The binder, an antibody Fv, covered a mixed surface on a putative bacterial endonuclease. Its heavy chain lay across a strand and a neighbouring helix, while its light chain met the helices near the C-terminus and the charged loop between them.

Target sequence: MRNWYIYLLRCKDNSLYTGITTDVERRFKEHKEGKGAKYTKAKGVINIEKIFSVENKSTALKLEYKIKKLTKKYKEILIKYDKSIVDFFS

Starting design: VH: QVQLVQSGAEVKKPGASVKVSCKASGYNVTLYYINWVRQAPRQGLEWMGMIHPLSGYARYAQKFKDRVTMTRDTSTSTVYMELSSLRSEDTAVYYCARTKQYLPASALAYWGQGTLVTVSS VL: DIVMTQTPLSLSVTPGQPASISCRSSESLYLILDESLLYWYLHKPGQPPQLLIYLASNRASGVPDRFSGSGSGTDFTLKISRVEAEDVGVYYCMQSLEEPFTFGGGTKVEIK

Modelled complex:
């Protein structure tokens, strides 16, 4: 019985990192401490810019993959999107 | 049920500071920005900035950047807006507001009751 | 800053009649598809502001279907198909494309 979240992190070089987790607070702390991912350790993390909730891990993994394939322009659009992540890709 | 409860009205002299609190309940506070919006008498609404309760990251309207500080206390689910060097034109009702969706949505769906701050000599 | 211009400044409306409020932005608010970063709020006397419309045309939860939003880019309209006494207040549009988020000057709606 866990919620899954998709999140986007803003890095110090203005790039965006996409990940999934069941615990946003813990995972953000790990990234800030350089313990999250090679990419965010190398770039440094400023803030968490976007969160979506999804029902299960399978959905989270599929949507994470789709988000990672977006250009930077569309990731920036996604950050401002006030509807569900499912609506975004439909 | 989502609630935002603000601290009570304040009267301040020019040059002083005010710190308004906004206590959140009924939702996971780490997943949403809290925005601050004010309305001076007979004026429209004015956005002041927003804070992320998890990270403490805040963004401010340039107009207020040198005088406003937004902070949070995650243990009490409370955010604060402090405005310094008060002037008479800072007399206004100050609102905190939570977004409809998770970060960084900007549709302000839930509002506190407002806090009147009066700045007078 | 993006300037939001509302017209008219006030409306006096006979109960049951329609009302229309215009909002123009100094820059395009287009986001994607037919959605723009434009929001409508109602500020009733003695209450905090209330979200009516998000992304230009989507009604917020609990908002009656007599309210509708339309438009994209720079020109937006809020319509009330049949004004009721409870609709009295000041209506504001807001943009969230760029910080600072900015509101229109407001349109006061009264019953005559």

All structures and outcomes described here came from prediction, and no affinity was measured. Binder residues carry the prefix H: or L: for the heavy or light chain, and target residues carry none. Numbering is sequential along each chain and follows no antibody scheme. Each round compared one swap with the incumbent, the best design up to that point.

## Round 1: Proline at L:31

Proline was put in place of L:Leu31, a CDR-L1 residue that rested against Ile77, Lys80 and Tyr81. In essence, the swap pushed predicted binding downward, and the leucine stayed.

Proline made no lasting contact with the target. Nearby, L:Ile32 lost Phe88 and L:Leu33 settled against Tyr81 and Phe88, while farther off H:Leu54 reached Ile48. The compact ring probably lacked the reach of leucine and may also have reshaped the loop.

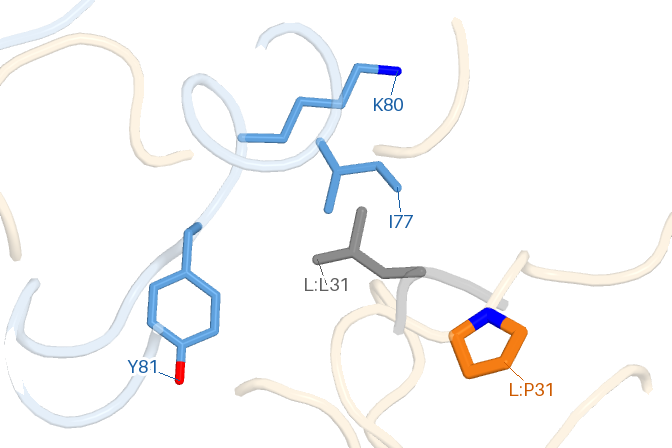
Proline (orange) in place of L:Leu31 (gray), with target residues Ile77, Lys80 and Tyr81 in blue. Only one of the repeated predictions is pictured each time, with dashes for its possible hydrogen bonds; the text counts only contacts that most of the models share.

## Round 2: Methionine at L:31

Methionine was tried in place of L:Leu31, again facing Ile77, Lys80 and Tyr81. In silico, this variant's affinity declined relative to the incumbent, and it was set aside.

Methionine touched only Ile77, although L:Leu33 again picked up Tyr81 and Phe88. Hydrophobicity alone seemed insufficient, and the flexible, unbranched chain probably fitted this patch less well than leucine.

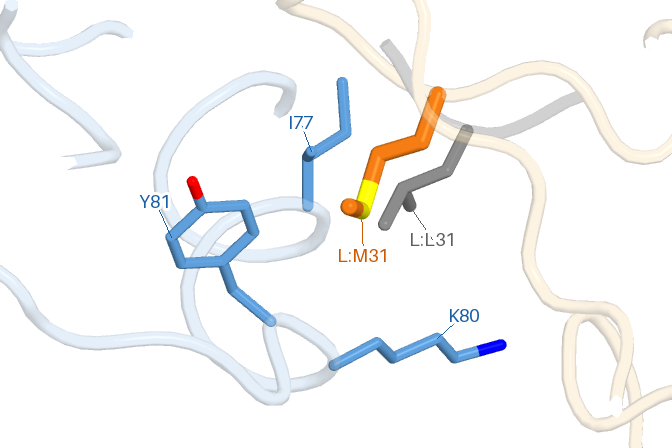
Methionine in place of L:Leu31, beside Ile77, Lys80 and Tyr81.

## Round 3: Tryptophan at L:31

Tryptophan in place of L:Leu31 brought an aromatic side chain to the same contact with Ile77, Lys80 and Tyr81. Next to the incumbent, the variant was predicted to bind far worse, and it was dropped.

The complex could not be modelled reliably, so no new contacts could be assigned. The indole may have been too bulky for a site that, judging by all three swaps, suited the size and shape of leucine.

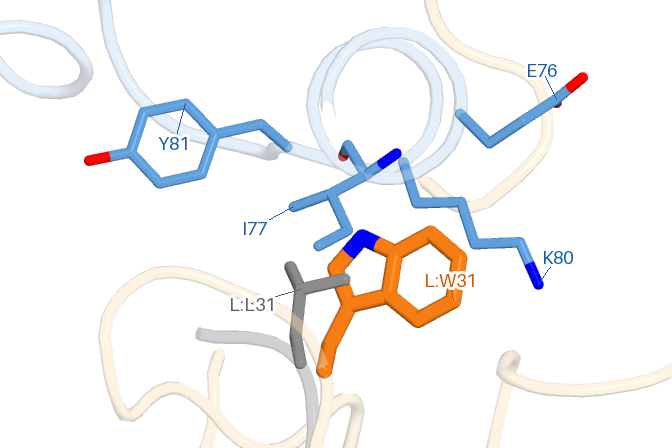
Tryptophan in place of L:Leu31, laid onto the incumbent's pose near Glu76, Ile77, Lys80 and Tyr81.

## Round 4: Tryptophan at H:31

In CDR-H1, tryptophan was put in place of H:Leu31, which lay against Tyr5, Val24 and Ile51. This heavy-chain swap left predicted binding about as it was, and the incumbent stood.

Tryptophan touched the same residues as leucine. This largely nonpolar patch apparently had room for a larger side chain but offered little in return.

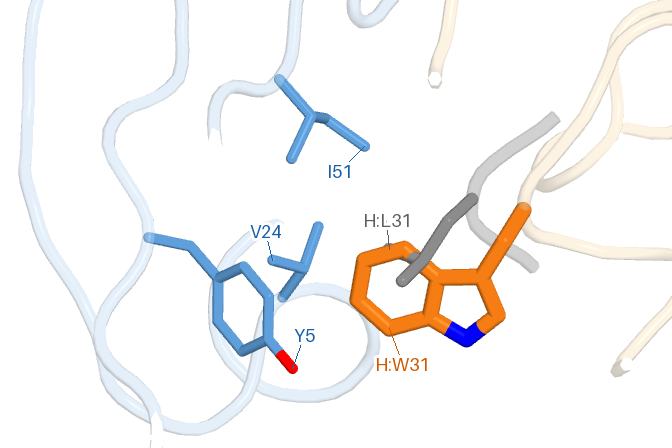
Tryptophan in place of H:Leu31, with Tyr5, Val24 and Ile51.

## Round 5: Tyrosine at L:97

Tyrosine was introduced in place of L:Leu97, a CDR-L3 residue whose backbone formed a hydrogen bond to Lys80. Put simply, the swap pushed predicted binding sharply upward, and the variant became the incumbent.

Tyrosine kept that bond and added no contact of its own. Elsewhere, H:Tyr33 bonded to the backbone of Ile48, H:Ser55 packed against Asn47, and H:Tyr102 formed a main-chain hydrogen bond with Ile51. Meanwhile H:Tyr102 left Ser53, H:Leu103 stopped packing against Ile51, and L:Asn58 lost its bond to Lys83. The ring may have helped seat the heavy chain along the target's strand, but the local contacts did not explain so large a gain.

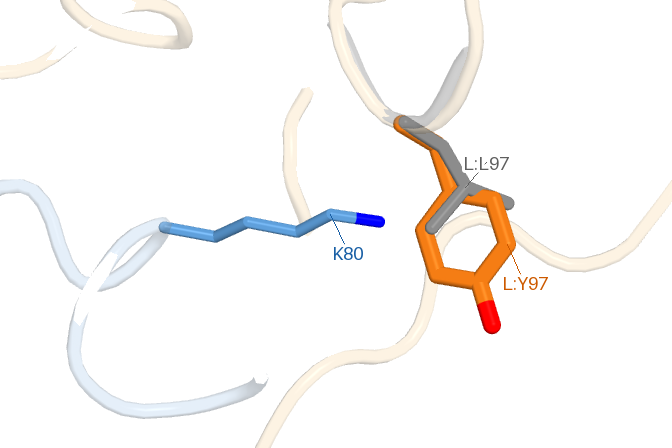
Tyrosine in place of L:Leu97, next to Lys80.

## Round 6: Tryptophan at L:55

With L:Tyr97 carried forward, tryptophan was put in place of L:Leu55, which touched Asp82 and Lys83 from CDR-L2. The variant's computed affinity improved over that of the incumbent, and the swap was kept.

Tryptophan preserved the packing and added a hydrogen bond to Asp82, while L:Tyr39 lost its own bond to that residue. An indole offers both a broad face and an NH donor, a combination that probably suited the adjacent lysine and aspartate.

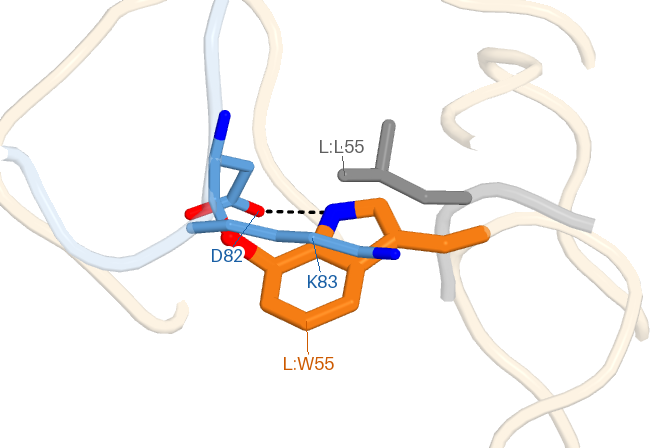
Tryptophan in place of L:Leu55, with Asp82 and Lys83.

## Round 7: Tryptophan at L:35

Tryptophan was tried in place of L:Glu35 in CDR-L1. The glutamate had formed a salt bridge with Lys83 in the starting design and now lay against Tyr81 and Lys83. Beside the incumbent, the variant was expected to bind worse, so glutamate remained.

Tryptophan touched Tyr81, Asp82 and Lys83, but L:Leu33 lost Tyr81. The wider coverage probably did not repay the removal of a negative charge near Lys83.

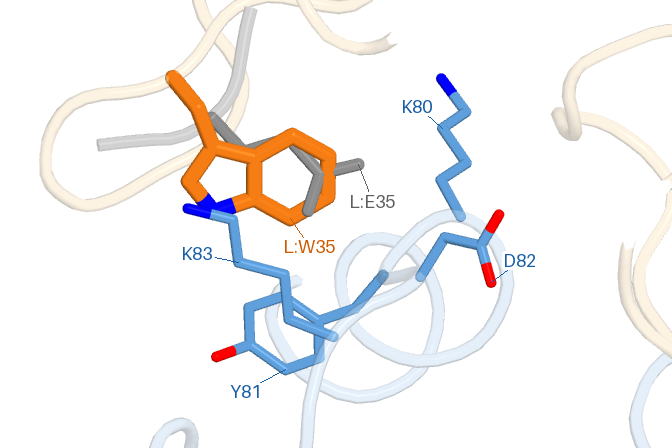
Tryptophan in place of L:Glu35, alongside Lys80, Tyr81, Asp82 and Lys83.

## Round 8: Histidine at H:57

Histidine was put in place of H:Tyr57, a CDR-H2 residue lying over Ile46 and Asn47. This exchange of rings left modelled binding essentially unchanged and was not adopted.

Histidine retained Asn47 but no longer reached Ile46, which suggested that the latter contact contributed little.

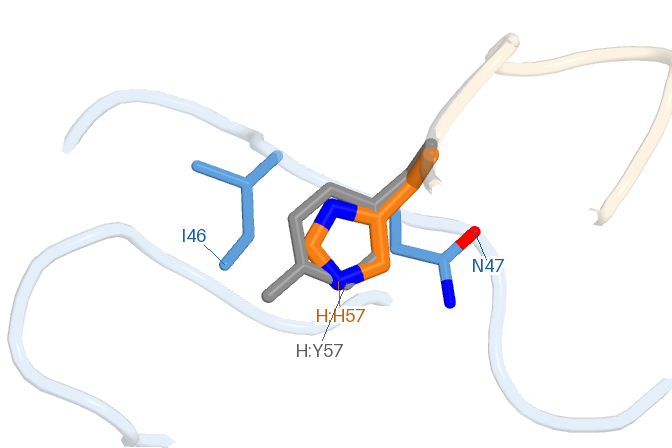
Histidine in place of H:Tyr57, with Ile46 and Asn47.

## Round 9: Arginine at L:35

Arginine in place of L:Glu35 reversed the charge of the side chain resting on Tyr81 and Lys83. In short, the swap drove predicted binding steeply downward, and it was discarded.

Arginine kept Tyr81 and formed a salt bridge with Asp82, but H:Ser106 lost its hydrogen bond to Asp82 and L:Trp55 came away from Lys83. The new charge probably competed for an aspartate that was already engaged, while repelling the lysine. Both replacements at this position pointed to a preference for an acidic residue.

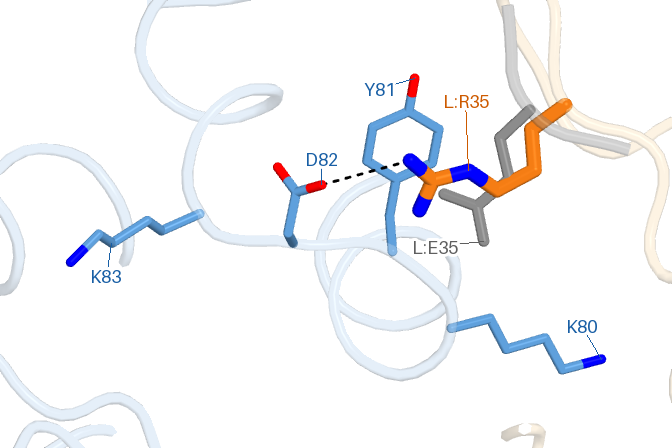
Arginine in place of L:Glu35, near Lys80, Tyr81, Asp82 and Lys83.

## Round 10: Asparagine at H:101

In CDR-H3, asparagine was put in place of H:Gln101, which leaned on Asp82. In silico, the variant's affinity rose above that of the incumbent, which it replaced.

Asparagine kept the contact and added a hydrogen bond to Asp82, and the backbone of L:Asp34 gained a bond to Lys83. Shortening the side chain by a methylene probably placed its amide better for the carboxylate.

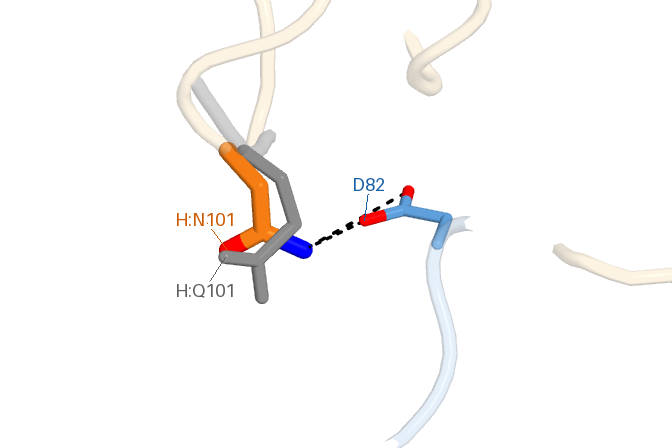
Asparagine in place of H:Gln101, beside Asp82.

## Round 11: Tryptophan at H:31 revisited

Tryptophan was again tried in place of H:Leu31, which in the current incumbent touched Val24 and Ile51. Next to that design, the variant was predicted to bind about equally well, and leucine was retained.

Tryptophan extended the packing to Tyr5 and Glu25 and formed a hydrogen bond with Glu25. However, H:Thr30 stopped packing against Glu25, and H:Tyr33 lost its bond to the Ile48 backbone. Gains and losses may have cancelled at a site that again tolerated bulk without rewarding it.

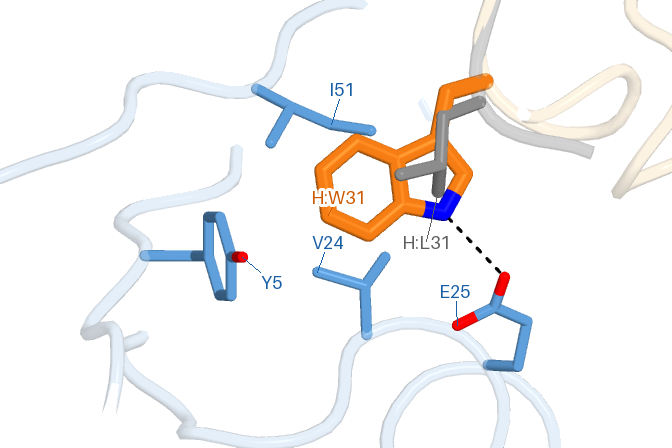
Tryptophan in place of H:Leu31, with Tyr5, Val24, Glu25 and Ile51.

## Round 12: Alanine at H:102

Alanine was put in place of H:Tyr102, which packed against Ile51 and shared a main-chain hydrogen bond with it. This truncation in CDR-H3 left predicted binding much as it was, and tyrosine stayed.

Alanine preserved both the bond and the packing, although hydrogen bonds from H:Thr30 to Glu25 and from H:Tyr33 to the Ile48 backbone disappeared. The position seemed to act mainly through its backbone, with little need for the ring.

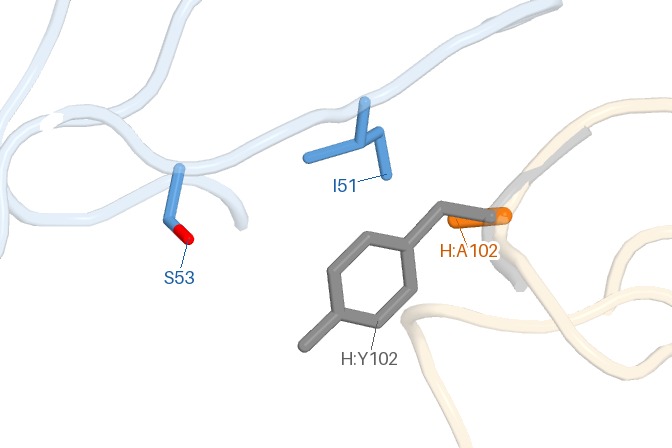
Alanine in place of H:Tyr102, near Ile51 and Ser53.

## Round 13: Glycine at H:54

Glycine was introduced in place of H:Leu54, a CDR-H2 residue nestled against Glu25, Phe28 and Ile48. In effect, the swap pushed predicted binding far downward, and the incumbent held.

No dependable binding arrangement emerged for this variant. Removing the side chain probably took away hydrophobic packing that spanned helix and strand, and glycine may also have loosened the loop.

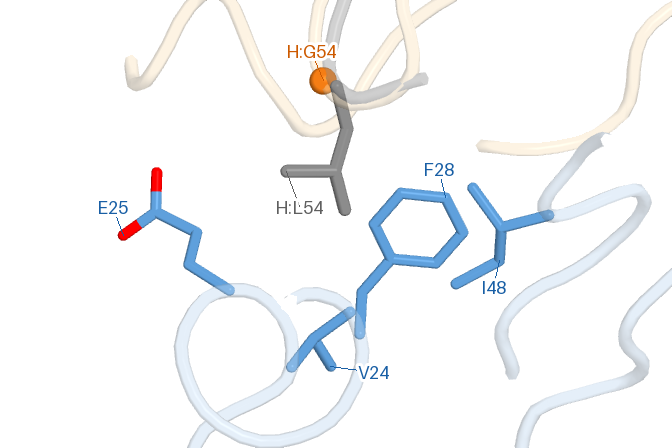
Glycine in place of H:Leu54, superimposed on the incumbent's pose with Val24, Glu25, Phe28 and Ile48.

## Round 14: Phenylalanine at H:55

Phenylalanine was tried in place of H:Ser55, which touched Phe28 and Asn47 and formed a hydrogen bond to the latter. Computed affinity fell far below that of the incumbent, so serine was kept.

The variant's placement on the target was too uncertain for contacts to be read. A phenyl ring cannot replace the hydrogen bond of a hydroxyl, and it probably crowded a space suited to a small residue.

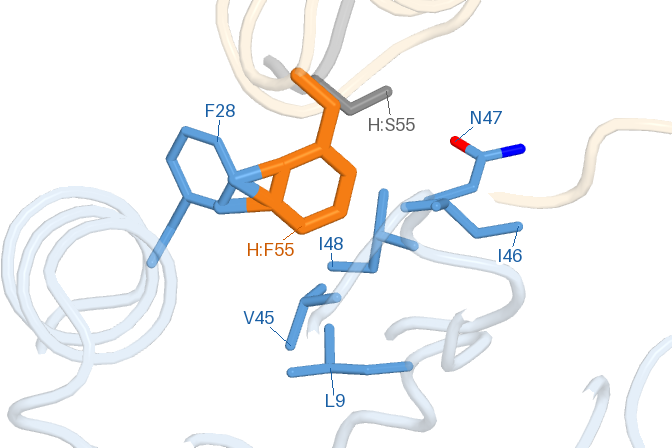
Phenylalanine in place of H:Ser55, among target residues including Phe28, Ile46, Asn47 and Ile48.

## Round 15: Asparagine at L:33

Asparagine was put in place of L:Leu33, which lay against Tyr81 and Phe88 in the incumbent. Compared with that design, the variant was expected to bind about as well, and it was not carried forward.

Asparagine kept Tyr81 and formed hydrogen bonds to the backbone of Asp87 and Phe88. These polar interactions plausibly made up for the lost packing against Phe88.

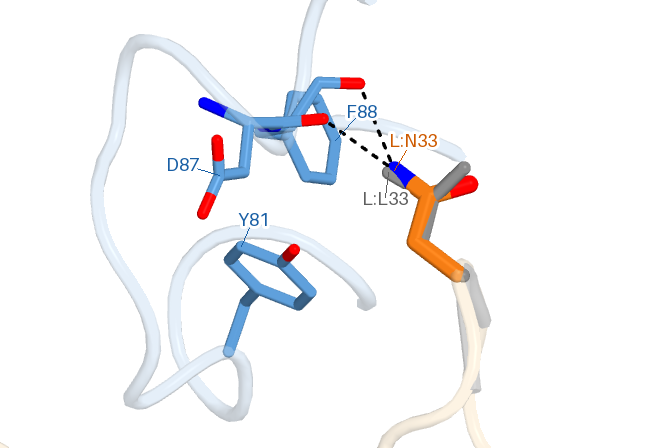
Asparagine in place of L:Leu33, with Tyr81, Asp87 and Phe88.

## Round 16: Lysine at H:30

Lysine was put in place of H:Thr30, a CDR-H1 residue that touched Glu25 and formed a hydrogen bond to it. The added charge left modelled binding roughly where it was, and threonine remained.

Lysine stayed against Glu25, with a salt bridge replacing the hydrogen bond. The cost of desolvating and ordering a long charged side chain may have offset the attraction.

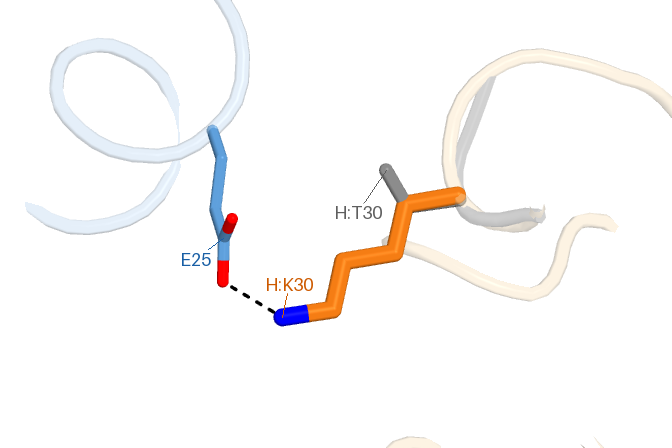
Lysine in place of H:Thr30, beside Glu25.

## The final design and the target's preferences

The best design overall came from round 10. It carried tyrosine in place of L:Leu97, tryptophan in place of L:Leu55 and asparagine in place of H:Gln101. Its interface was modelled with confidence, and it was predicted to bind far better than the starting design.

Final design: VH: QVQLVQSGAEVKKPGASVKVSCKASGYNVTLYYINWVRQAPRQGLEWMGMIHPLSGYARYAQKFKDRVTMTRDTSTSTVYMELSSLRSEDTAVYYCARTKNYLPASALAYWGQGTLVTVSS VL: DIVMTQTPLSLSVTPGQPASISCRSSESLYLILDESLLYWYLHKPGQPPQLLIYWASNRASGVPDRFSGSGSGTDFTLKISRVEAEDVGVYYCMQSYEEPFTFGGGTKVEIK

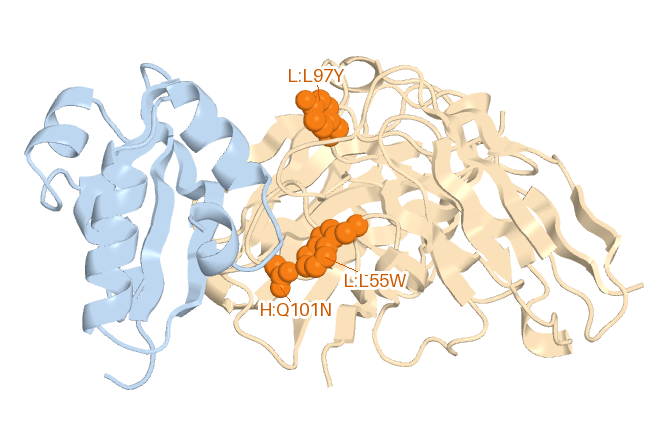
The whole final complex, with the target in pale blue, the binder in pale orange and the side chains that differ from the start as orange spheres.

Around the target's Lys80 to Lys83 segment, the predictions favored neutral hydrogen-bond donors for Asp82, supplied by L:Trp55 and H:Asn101 alongside H:Ser106, and an acidic residue at L:35 near Lys83. They preferred leucine at L:31 against Ile77, Lys80 and Tyr81. They also strongly favored tyrosine over leucine at L:97, although that benefit appeared to be indirect.

On the helix and strand under the heavy chain, the predictions favored a hydrophobic side chain at H:54 against Phe28 and Ile48, and a small polar one at H:55 beside Asn47. The backbone of H:102 paired with Ile51 whether it bore tyrosine or alanine, and H:30, H:31, H:57 and L:33 accepted the alternatives tried without clear gain. The swaps most to be avoided, by predicted binding, were large aromatics at L:31 or H:55, removal of the side chain at H:54, and a positive charge at L:35.